Notes on a nanobody against the toxin RelE: the helix and strand around F42

The target is the bacterial toxin RelE, a ribosome-dependent enzyme that cleaves messenger RNA. The site poses a mixed chemical problem. F42 and A38 on a helix, with V62 and I64 on a neighbouring strand, form a greasy patch. Around it lie acids (D41, D51), polar asparagines (N45, N46) and many basic residues (K8, K11, R63, R67, R76). A binder has to cover the grease, satisfy the polar rim and avoid stacking positive charge on positive charge. The structures and binding outcomes described here all come from a structure prediction model; none was measured in the laboratory.

Target sequence, RelE: MRHCRMIKFMKTKPITVVETSVFTRRADKILGEEGRKAVIDFLANNPLAGDEIPETGGVRKVRISARGKGKSGGARVIYYYLDDDMPLFALLIYGKDEQDDMTAEQKKIVSKLAASIKGSHRRRKVK

The binder is a nanobody, numbered sequentially along the chain shown. Starting sequence: DVQLQASGGGSVQAGGSLRLSCVASQNLPSTITRGWYRQVPGSQRERVALIIRRVANYAGSVEGRFTISRDNAKNSIYLQMNNLKPEDSAVYYCRANKGYDYWGQGTQVTVSS

Predicted starting complex, target first:
């Protein structure tokens, strides 16, 4: 039997994660800088781990547990991921104790962001 | 190549606990995603838990009952499974992603009513 696990069909390109300024500030506050880096690494390596949020055009929510400074804490990360041909966008993060789900207003904002990102990606492909 | 050896499976009654272990053949830095997946015959392999650095993620069906952890000195990850239910019965596979996906051979978990 020929060798089937091959370097030559590695399907992983490095995924670039782009953070909103709100995400960066909140992640640093909730998890600390090392915790934020860990979440970014998690998203880059596991872009499909989150569930799609209905009616948002591709926005996902993932639950994470992170330990920092002797604390164990849960957080929710809201991000947009379409495919490997564009960056993953880390849009929002909130602690388990802050919110259970996004508000209707937050959903509208992230949906508009996702649509704008998708529109820009389509224009790049056409060019 | 990385080789993964999973162990710790067995039979237990509902409500019981098991601890799975997965040893890697070489040191894997904490920036490598490792995790546990499970498969029931006739179904696709499903994610159970992932760990990278200090971040863990769980499938909703196991959150609060299962805990993934890592011991870098032993090149190992663990899955502590508490309050086991019959639907947790499956073959559990460990995974490490280092440029490619590496899988252990699996360990059977059987939970009886």
């Amino acid at each position: 039997m020929r060798h089937c696990r091959m370097i030559k069909f590695m399907k992983t390109k490095p995924i670039t994660v782009v953070e909103t300024s709100v995400f960066t500030r909140r992640a640093d506050k909730i998890l600390g800088e090392e915790g934020r880096k860990a979440v970014i690494d998690f998203l880059a390596n596991n872009p499909l781990a989150g569930d799609e949020i209905p009616e948002t055009g591709g926005v996902r929510k993932v639950r994470i547990s992170a330990r920092g400074k002797g604390k164990s804490g849960g957080a929710r990360v809201i991000y947009y991921y379409l495919d490997d041909d564009m960056p993953l966008f880390a849009l929002l993060i909130y602690g388990k104790d802050e919110q259970d789900d996004m508000t209707a207003e937050q959903k509208k904002i992230v949906s508009k962001l996702a649509a704008s990102i998708k529109g820009s990606h389509r224009r790049r492909k056409v060019k | 190549d990385v080789q993964l050896q999973a162990s710790g499976g067995g039979s237990v009654q509902a409500g019981g606990s098991l601890r799975l272990s997965c040893v890697a053949s070489q040191n894997l830095p904490s920036t490598i995603t490792r995790g546990w997946y499970r498969q029931v015959p006739g179904s696709q392999r499903e994610r159970v838990a992932l760990i990278i650095r200090r971040v863990a993620n769980y499938a909703g069906s196991v959150e609060g009952r299962f805990t993934i952890s890592r011991d870098n000195a032993k090149n190992s990850i663990y899955l502590q499974m508490n309050n086991l239910k019959p639907e947790d019965s499956a073959v559990y596979y460990c995974r490490a992603n280092k440029g490619y996906d590496y899988w252990g051979q699996g360990t059977q978990v059987t939970v009886s009513s």

In the starting model, CDR2 does most of the work. Binder L50, I52, V55 and N57 all rest against target F42, R53 forms a salt bridge with D41, and A56 pairs backbone to backbone with S65. From the framework, R47 reaches the backbone of A49. This design is the first baseline, and each step below is compared with the baseline of the moment.

Step 1. The swap is N57→T, late in CDR2. The N57→T variant's predicted affinity for the target decreases, and by a large margin, so the baseline stands. In the baseline, N57 lies against F42 and its side chain hydrogen bonds to the backbone of R63. With T57 the model settles on no reliable placement, so there are no new contacts to compare. Threonine is also small and polar, and the old contacts alone do not explain so large a drop.

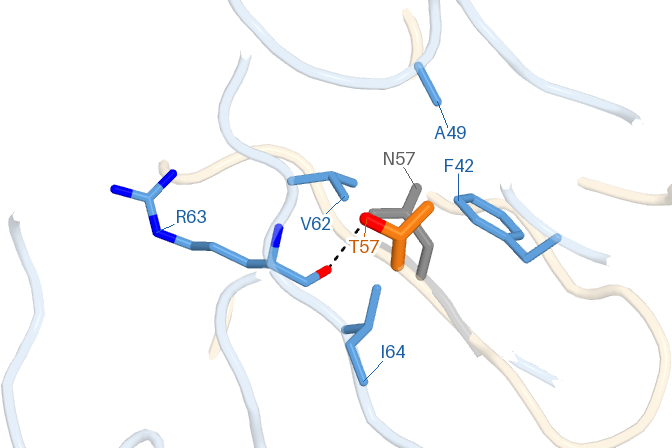
Close-up of N57→T with target residues F42, A49, V62, R63 and I64; the old side chain is gray, the new one orange and the target's residues blue. Only one of the repeated predictions is pictured each time, with dashes for its possible hydrogen bonds; the text counts only contacts that most of the models share.

Step 2. Two swaps come together: T33→Q in CDR1 and I52→K in CDR2. According to the prediction, the T33→Q, I52→K variant binds the target far worse than the baseline, which is kept. T33 only grazes N45 and N46, while I52 sits against D41 and F42. No dependable pose emerges for the variant. A charged lysine is probably a poor replacement for isoleucine beside F42, but the pair does not show which swap does the harm.

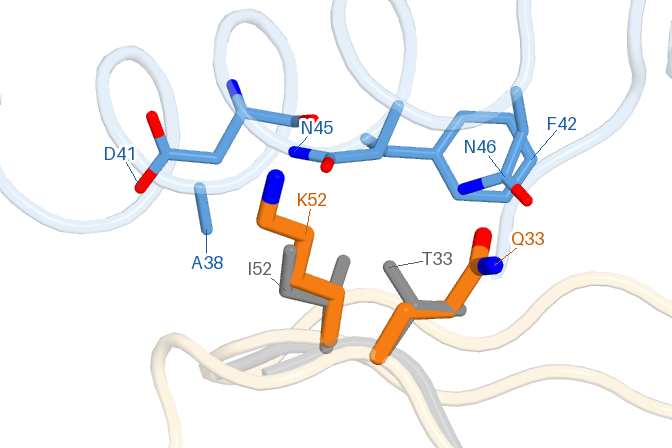
Close-up of I52→K and T33→Q, the variant laid onto the earlier design's pose, with target residues A38, D41, F42, N45 and N46.

Step 3. Here T33→L is made alone. Relative to the baseline, T33→L greatly weakens the predicted association with the target, and it is not carried forward. The threonine makes only light contact with N45 and N46, yet the model finds no trustworthy placement once it is replaced. Leucine is larger and cannot hydrogen bond through its side chain, which likely suits two polar asparagines badly.

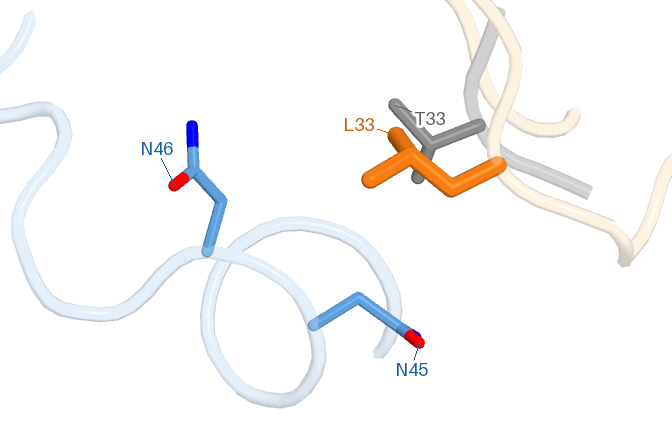
Close-up of T33→L with target residues N45 and N46.

Step 4. Two neighbours in CDR3 change: D101→E and Y102→H. If D101→E and Y102→H are engineered into this binder, the target is predicted to find it a looser partner, and the baseline stays. Neither position holds a lasting contact with the target, before or after. The only shift is elsewhere, where binder I52 now also rests against N45. The contacts do not explain the loss.

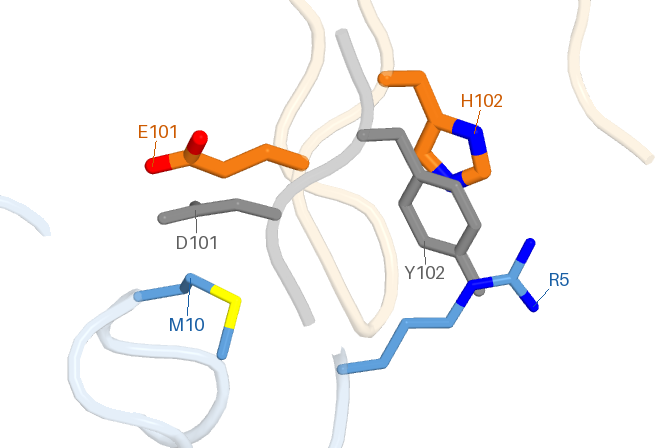
Close-up of D101→E and Y102→H with target residues R5 and M10.

Step 5. Both swaps are in CDR2: L50→N and R53→K. The predicted affinity of the L50→N, R53→K variant decreases sharply, so neither swap is kept. L50 covers F42 and N46; R53 lies along A38 and D41 and forms a salt bridge with D41. The variant has no reliable pose. Lysine keeps the positive charge at 53, whereas asparagine puts a polar group where leucine met F42, a likely handicap. Still, the two swaps were not separated.

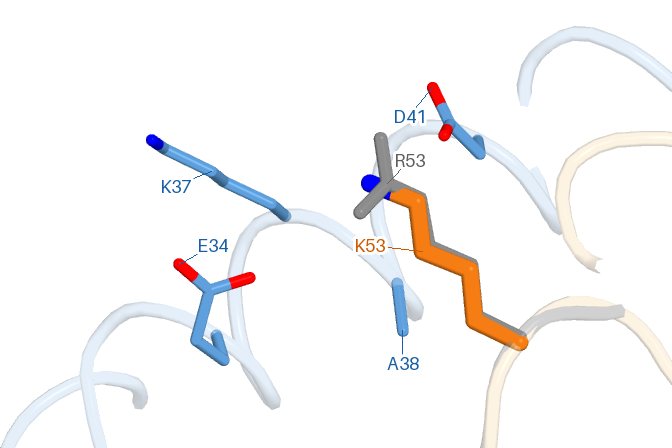
Close-up of R53→K, the variant laid onto the earlier design's pose, with target residues E34, K37, A38 and D41.

Step 6. The swap is Y102→L in CDR3, made alone. According to the prediction, the Y102→L variant binds the target no differently from the baseline, which stays as it was. Neither the tyrosine nor the leucine keeps a stable contact with RelE. That probably explains why exchanging an aromatic side chain for an aliphatic one matters so little here.

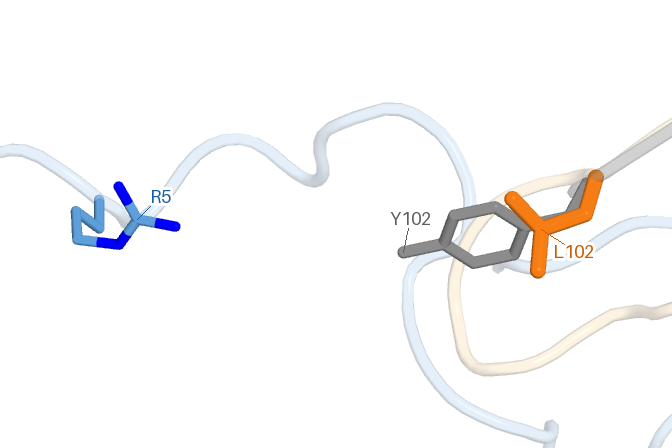
Close-up of Y102→L with target residue R5.

Step 7. Position 52 in CDR2 is tested alone with I52→N. Relative to the baseline, I52→N weakens the predicted association with the target, and the isoleucine is retained. I52 rests against both D41 and F42; N52 keeps F42 but loses D41. Asparagine is smaller and more polar than isoleucine, so it likely covers the aromatic ring of F42 less well.

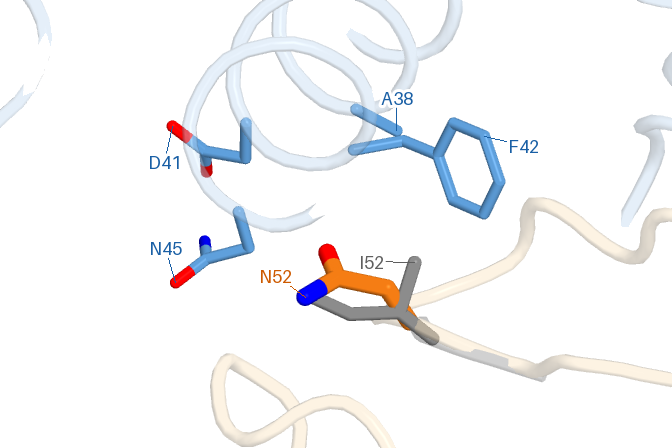
Close-up of I52→N with target residues A38, D41, F42 and N45.

Step 8. Two CDR3 swaps are paired: G99→N and Y102→P. If both are engineered into this binder, the target is predicted to find it a much looser partner, and the baseline is unchanged. G99 brushes M10 and T12, and N99 keeps only the light touch on T12. Position 102 stays clear of the target with either residue. Losing one faint contact does not account for a drop this large, and the pair leaves the cause open.

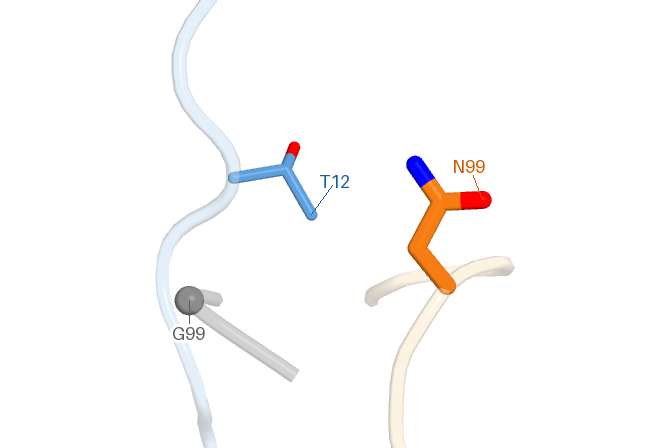
Close-up of G99→N, the old binder laid onto the new pose, with target residue T12.

Step 9. T33→A in CDR1 is combined with Y100→H in CDR3. The variant's predicted affinity for the target decreases by a large margin, and both original residues remain. T33 is lightly placed by N45 and N46, and Y100 just reaches M10. With the two swaps in place the model gives no dependable pose. Alanine does remove the threonine's hydroxyl from beside the asparagines, but this step cannot divide the loss between the two positions.

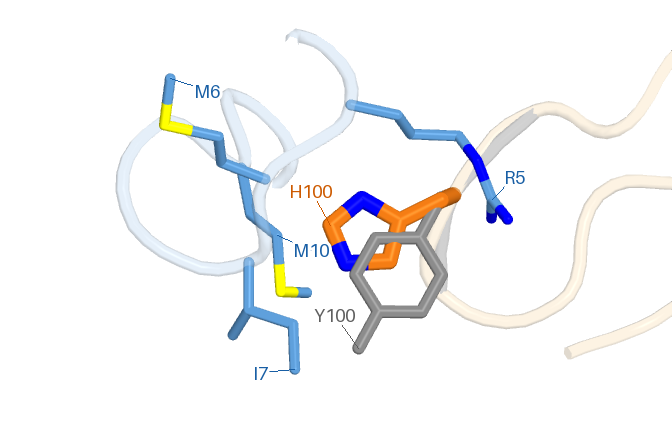
Close-up of Y100→H, the variant laid onto the earlier design's pose, with target residues R5, M6, I7 and M10.

Step 10. Adjacent CDR2 residues change together: A56→K and N57→A. According to the prediction, the A56→K, N57→A variant binds the target better than the baseline, so both swaps are carried forward. K56 keeps the backbone pairing with S65. A57 still rests against F42 but gives up the side-chain hydrogen bond to the backbone of R63, while the backbone of neighbouring Y58 now pairs with that of R63. I52 trades D41 for N45, and R53 no longer packs along A38 and D41. The new backbone pairing may offset the lost side-chain bond, but the gain belongs to the pair.

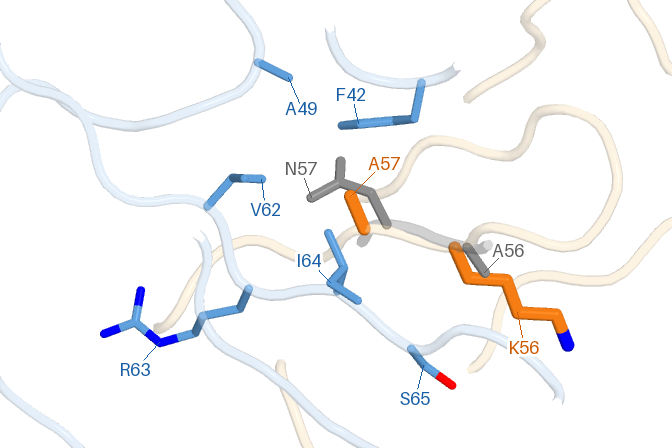
Close-up of N57→A and A56→K with target residues F42, A49, V62, R63, I64 and S65.

Step 11. The swap is R54→W in CDR2, made on the new baseline. Relative to that baseline, R54→W strengthens the predicted association with the target, and W54 is carried forward. R54 lies against A38 and R67, with a side-chain hydrogen bond to the backbone of R67. W54 keeps A38, moves onto A66 and bonds to the backbone of A66 instead. Removing a positive charge from beside R67 is a likely benefit. There are costs too: V55 loses I64, and R47 comes near the like-charged R60.

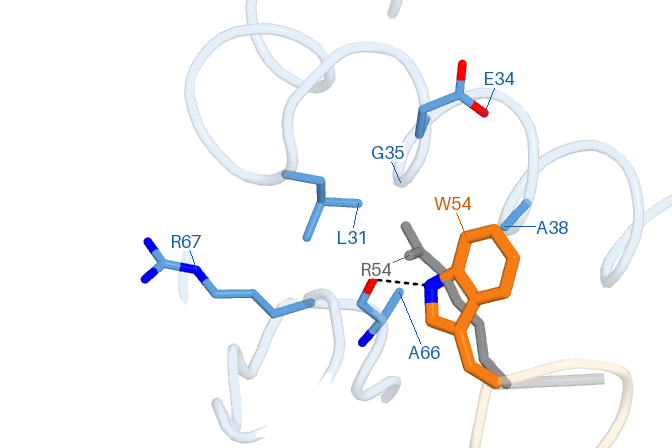
Close-up of R54→W with target residues L31, E34, G35, A38, A66 and R67.

Step 12. Two CDR3 tyrosines are replaced: Y100→R and Y102→E. If both are engineered into this binder, the target is predicted to find it an unchanged partner, and the baseline is kept. Y100 has been resting against K8; R100 holds no lasting contact, and position 102 remains free of the target. Elsewhere, W54 reaches E34 and the backbone of R67, and R47 is no longer crowded by R60. These shifts may balance the lost contact at K8.

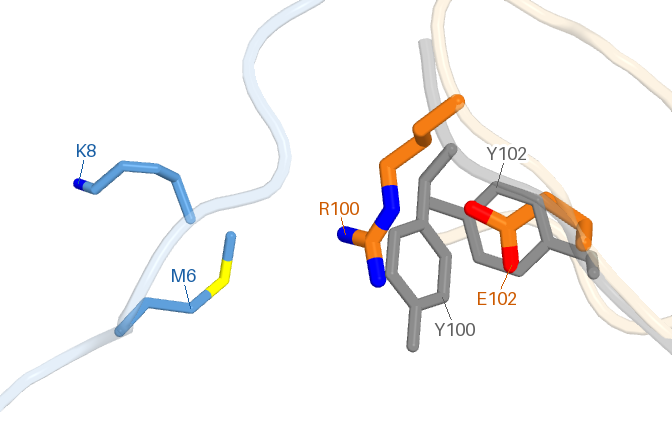
Close-up of Y100→R and Y102→E with target residues M6 and K8.

Step 13. Y100→R is now tried alone. The Y100→R variant's predicted affinity for the target is maintained, so the baseline does not move. The contact with K8 goes again, as expected when a second positive charge faces a lysine. W54 gains E34, V55 gains V39, and the R47 and R60 charges separate. The tyrosine's contact with K8 appears dispensable in this background.

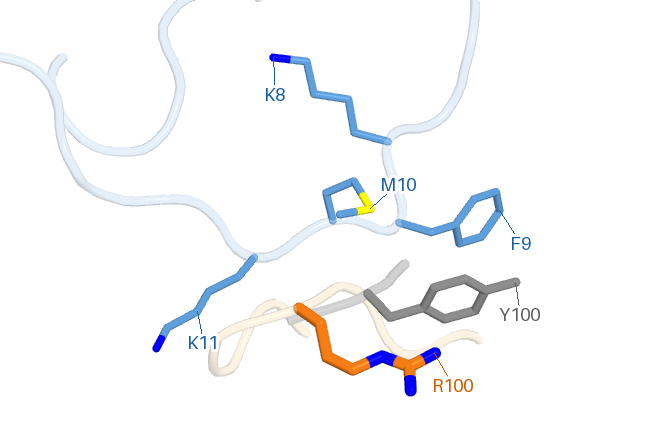
Close-up of Y100→R with target residues K8, F9, M10 and K11.

Step 14. A57→Y in CDR2 is paired with Y102→W in CDR3. According to the prediction, the A57→Y, Y102→W variant binds the target worse than the baseline, and A57 and Y102 are kept. Y57 touches more than alanine did, adding A49 and V62 to F42. But R47 loses its hydrogen bond to the backbone of A49, and T33 loses N46. The bulk of the tyrosine may push those neighbours aside, though W102, which touches nothing on the target, was not tested separately.

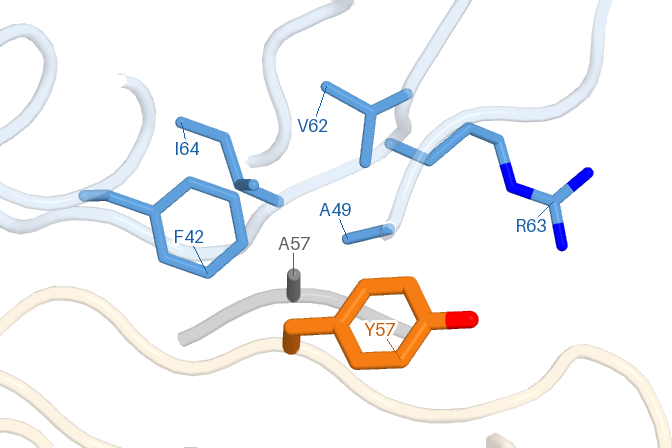
Close-up of A57→Y with target residues F42, A49, V62, R63 and I64.

Step 15. The swap is K98→P, at the start of CDR3. Relative to the baseline, K98→P does not alter the predicted association with the target, and the lysine stays. K98 has no stable contact; P98 skims M10 and K11, while binder I32 settles against F9. Such faint additions probably contribute little.

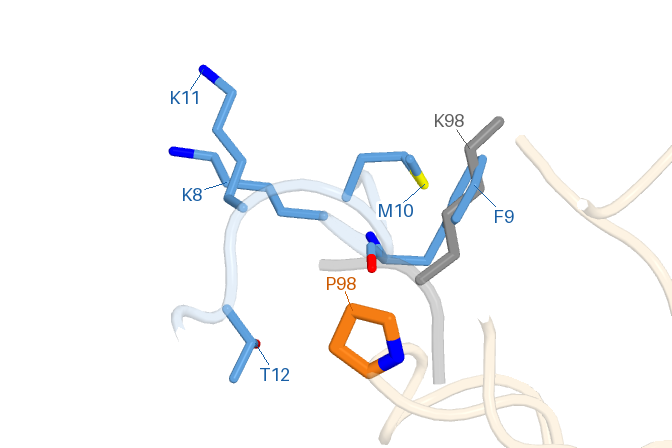
Close-up of K98→P, the old binder laid onto the new pose, with target residues K8, F9, M10, K11 and T12.

Step 16. L50→G in CDR2 is combined with Y100→R in CDR3. If both are engineered into this binder, the target is predicted to find it a much looser partner, and the baseline is retained. L50 covers F42 and N46, whereas G50 only skims F42. The whole pose shifts, and T33 loses its hydrogen bond to N46. Since Y100→R alone made no difference on this same baseline, suspicion falls on L50→G, probably because glycine has no side chain to cover F42.

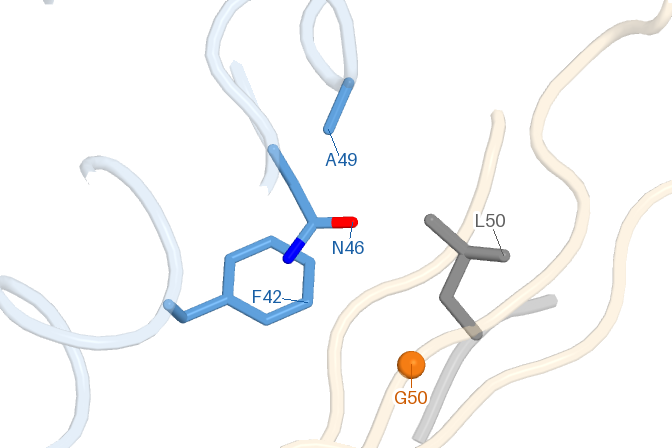
Close-up of L50→G with target residues F42, N46 and A49.

Step 17. Two CDR2 swaps arrive together: I52→Y and W54→S. The I52→Y, W54→S variant's predicted affinity for the target increases, and both are carried forward. I52 rests against F42 and N45. Y52 keeps those contacts, adds D41, and hydrogen bonds to both D41 and N45. S54 makes only light contact where W54 packed and bonded. Around them, R47 forms a salt bridge with D51 and leaves R60, V55 regains I64, and L50 moves from F42 and N46 onto A49. Tyrosine offers an aromatic ring for F42 and a hydroxyl for the polar rim, a likely advantage, though the gain is shared by the pair.

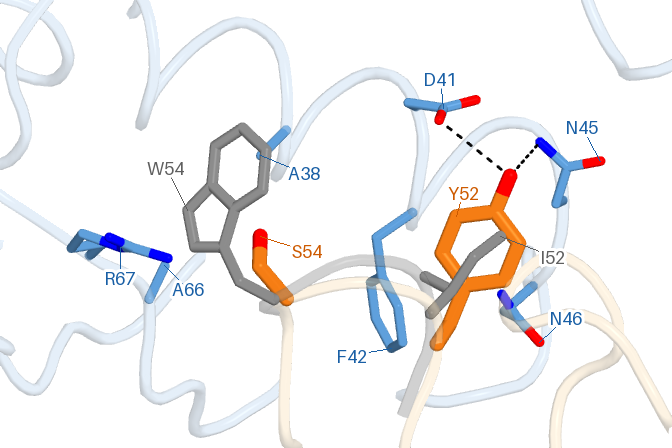
Close-up of I52→Y and W54→S with target residues A38, D41, F42, N45, N46, A66 and R67.

Step 18. V55→I in CDR2 is paired with G99→D in CDR3. According to the prediction, the V55→I, G99→D variant binds the target no differently from the baseline, so V55 and G99 stay. I55 keeps A38, F42 and I64 and adds V39 and A66, consistent with its extra carbon. D99 grazes F9, M10 and K11 just as the glycine did. The wider greasy contact brings no predicted gain in this pair.

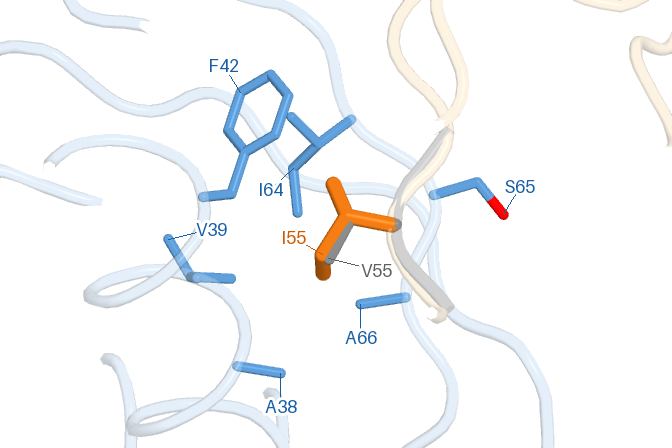
Close-up of V55→I with target residues A38, V39, F42, I64, S65 and A66.

The best design overall is therefore the one from step 17, which differs from the start by I52→Y, R54→S, A56→K and N57→A. Its sequence: DVQLQASGGGSVQAGGSLRLSCVASQNLPSTITRGWYRQVPGSQRERVALIYRSVKAYAGSVEGRFTISRDNAKNSIYLQMNNLKPEDSAVYYCRANKGYDYWGQGTQVTVSS

It is predicted to bind far better than the starting design, with a confidently modelled interface. Besides the CDR2 contacts, T33 hydrogen bonds to N46, and framework residues D1, R47 and E63 form salt bridges with target K8, D51 and R76.

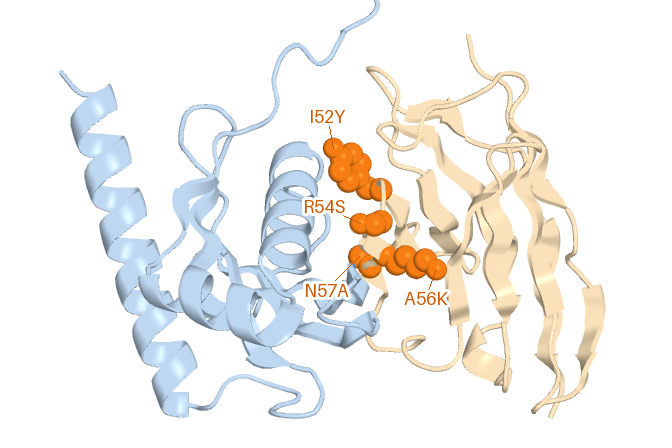
The whole final complex, with the target pale blue, the binder pale orange, and the side chains that differ from the start shown as orange spheres.

What this target wants from a binder, as far as the predictions go, is a well-fitted CDR2 with matched charges around it. Position 52 favors an aromatic side chain that can also hydrogen bond: tyrosine meets F42, D41 and N45, while asparagine alone is predicted to weaken binding. Position 50 favors leucine; asparagine and glycine both appear in much weaker predicted variants, though each came with another swap. Position 55 suits a small greasy residue, with isoleucine apparently tolerated. Position 57 favors alanine over threonine or tyrosine, although only threonine was tried alone, and that in the starting background.

Charge should oppose charge. Arginine at 53 faces D41, and arginine at 47 faces D51; position 47 was never varied, and lysine at 53 was tried only alongside L50→N. At 54, the predictions favor losing the arginine beside R67: tryptophan helps on its own, and serine is part of a further gain. Position 56 works through its backbone, so its side chain is less clearly constrained.

T33 deserves caution. Its contacts look slight at first, yet leucine alone is predicted to be very damaging, and glutamine and alanine fare badly in pairs. CDR3 offers less leverage: Y102→L, Y100→R and K98→P are each predicted to be neutral alone. That is not complete freedom, since some CDR3 pairs are predicted to weaken binding for reasons the contacts do not reveal. The predictions favor keeping T33, L50 and R53, and avoiding bulk at 57 and positive charge at 54.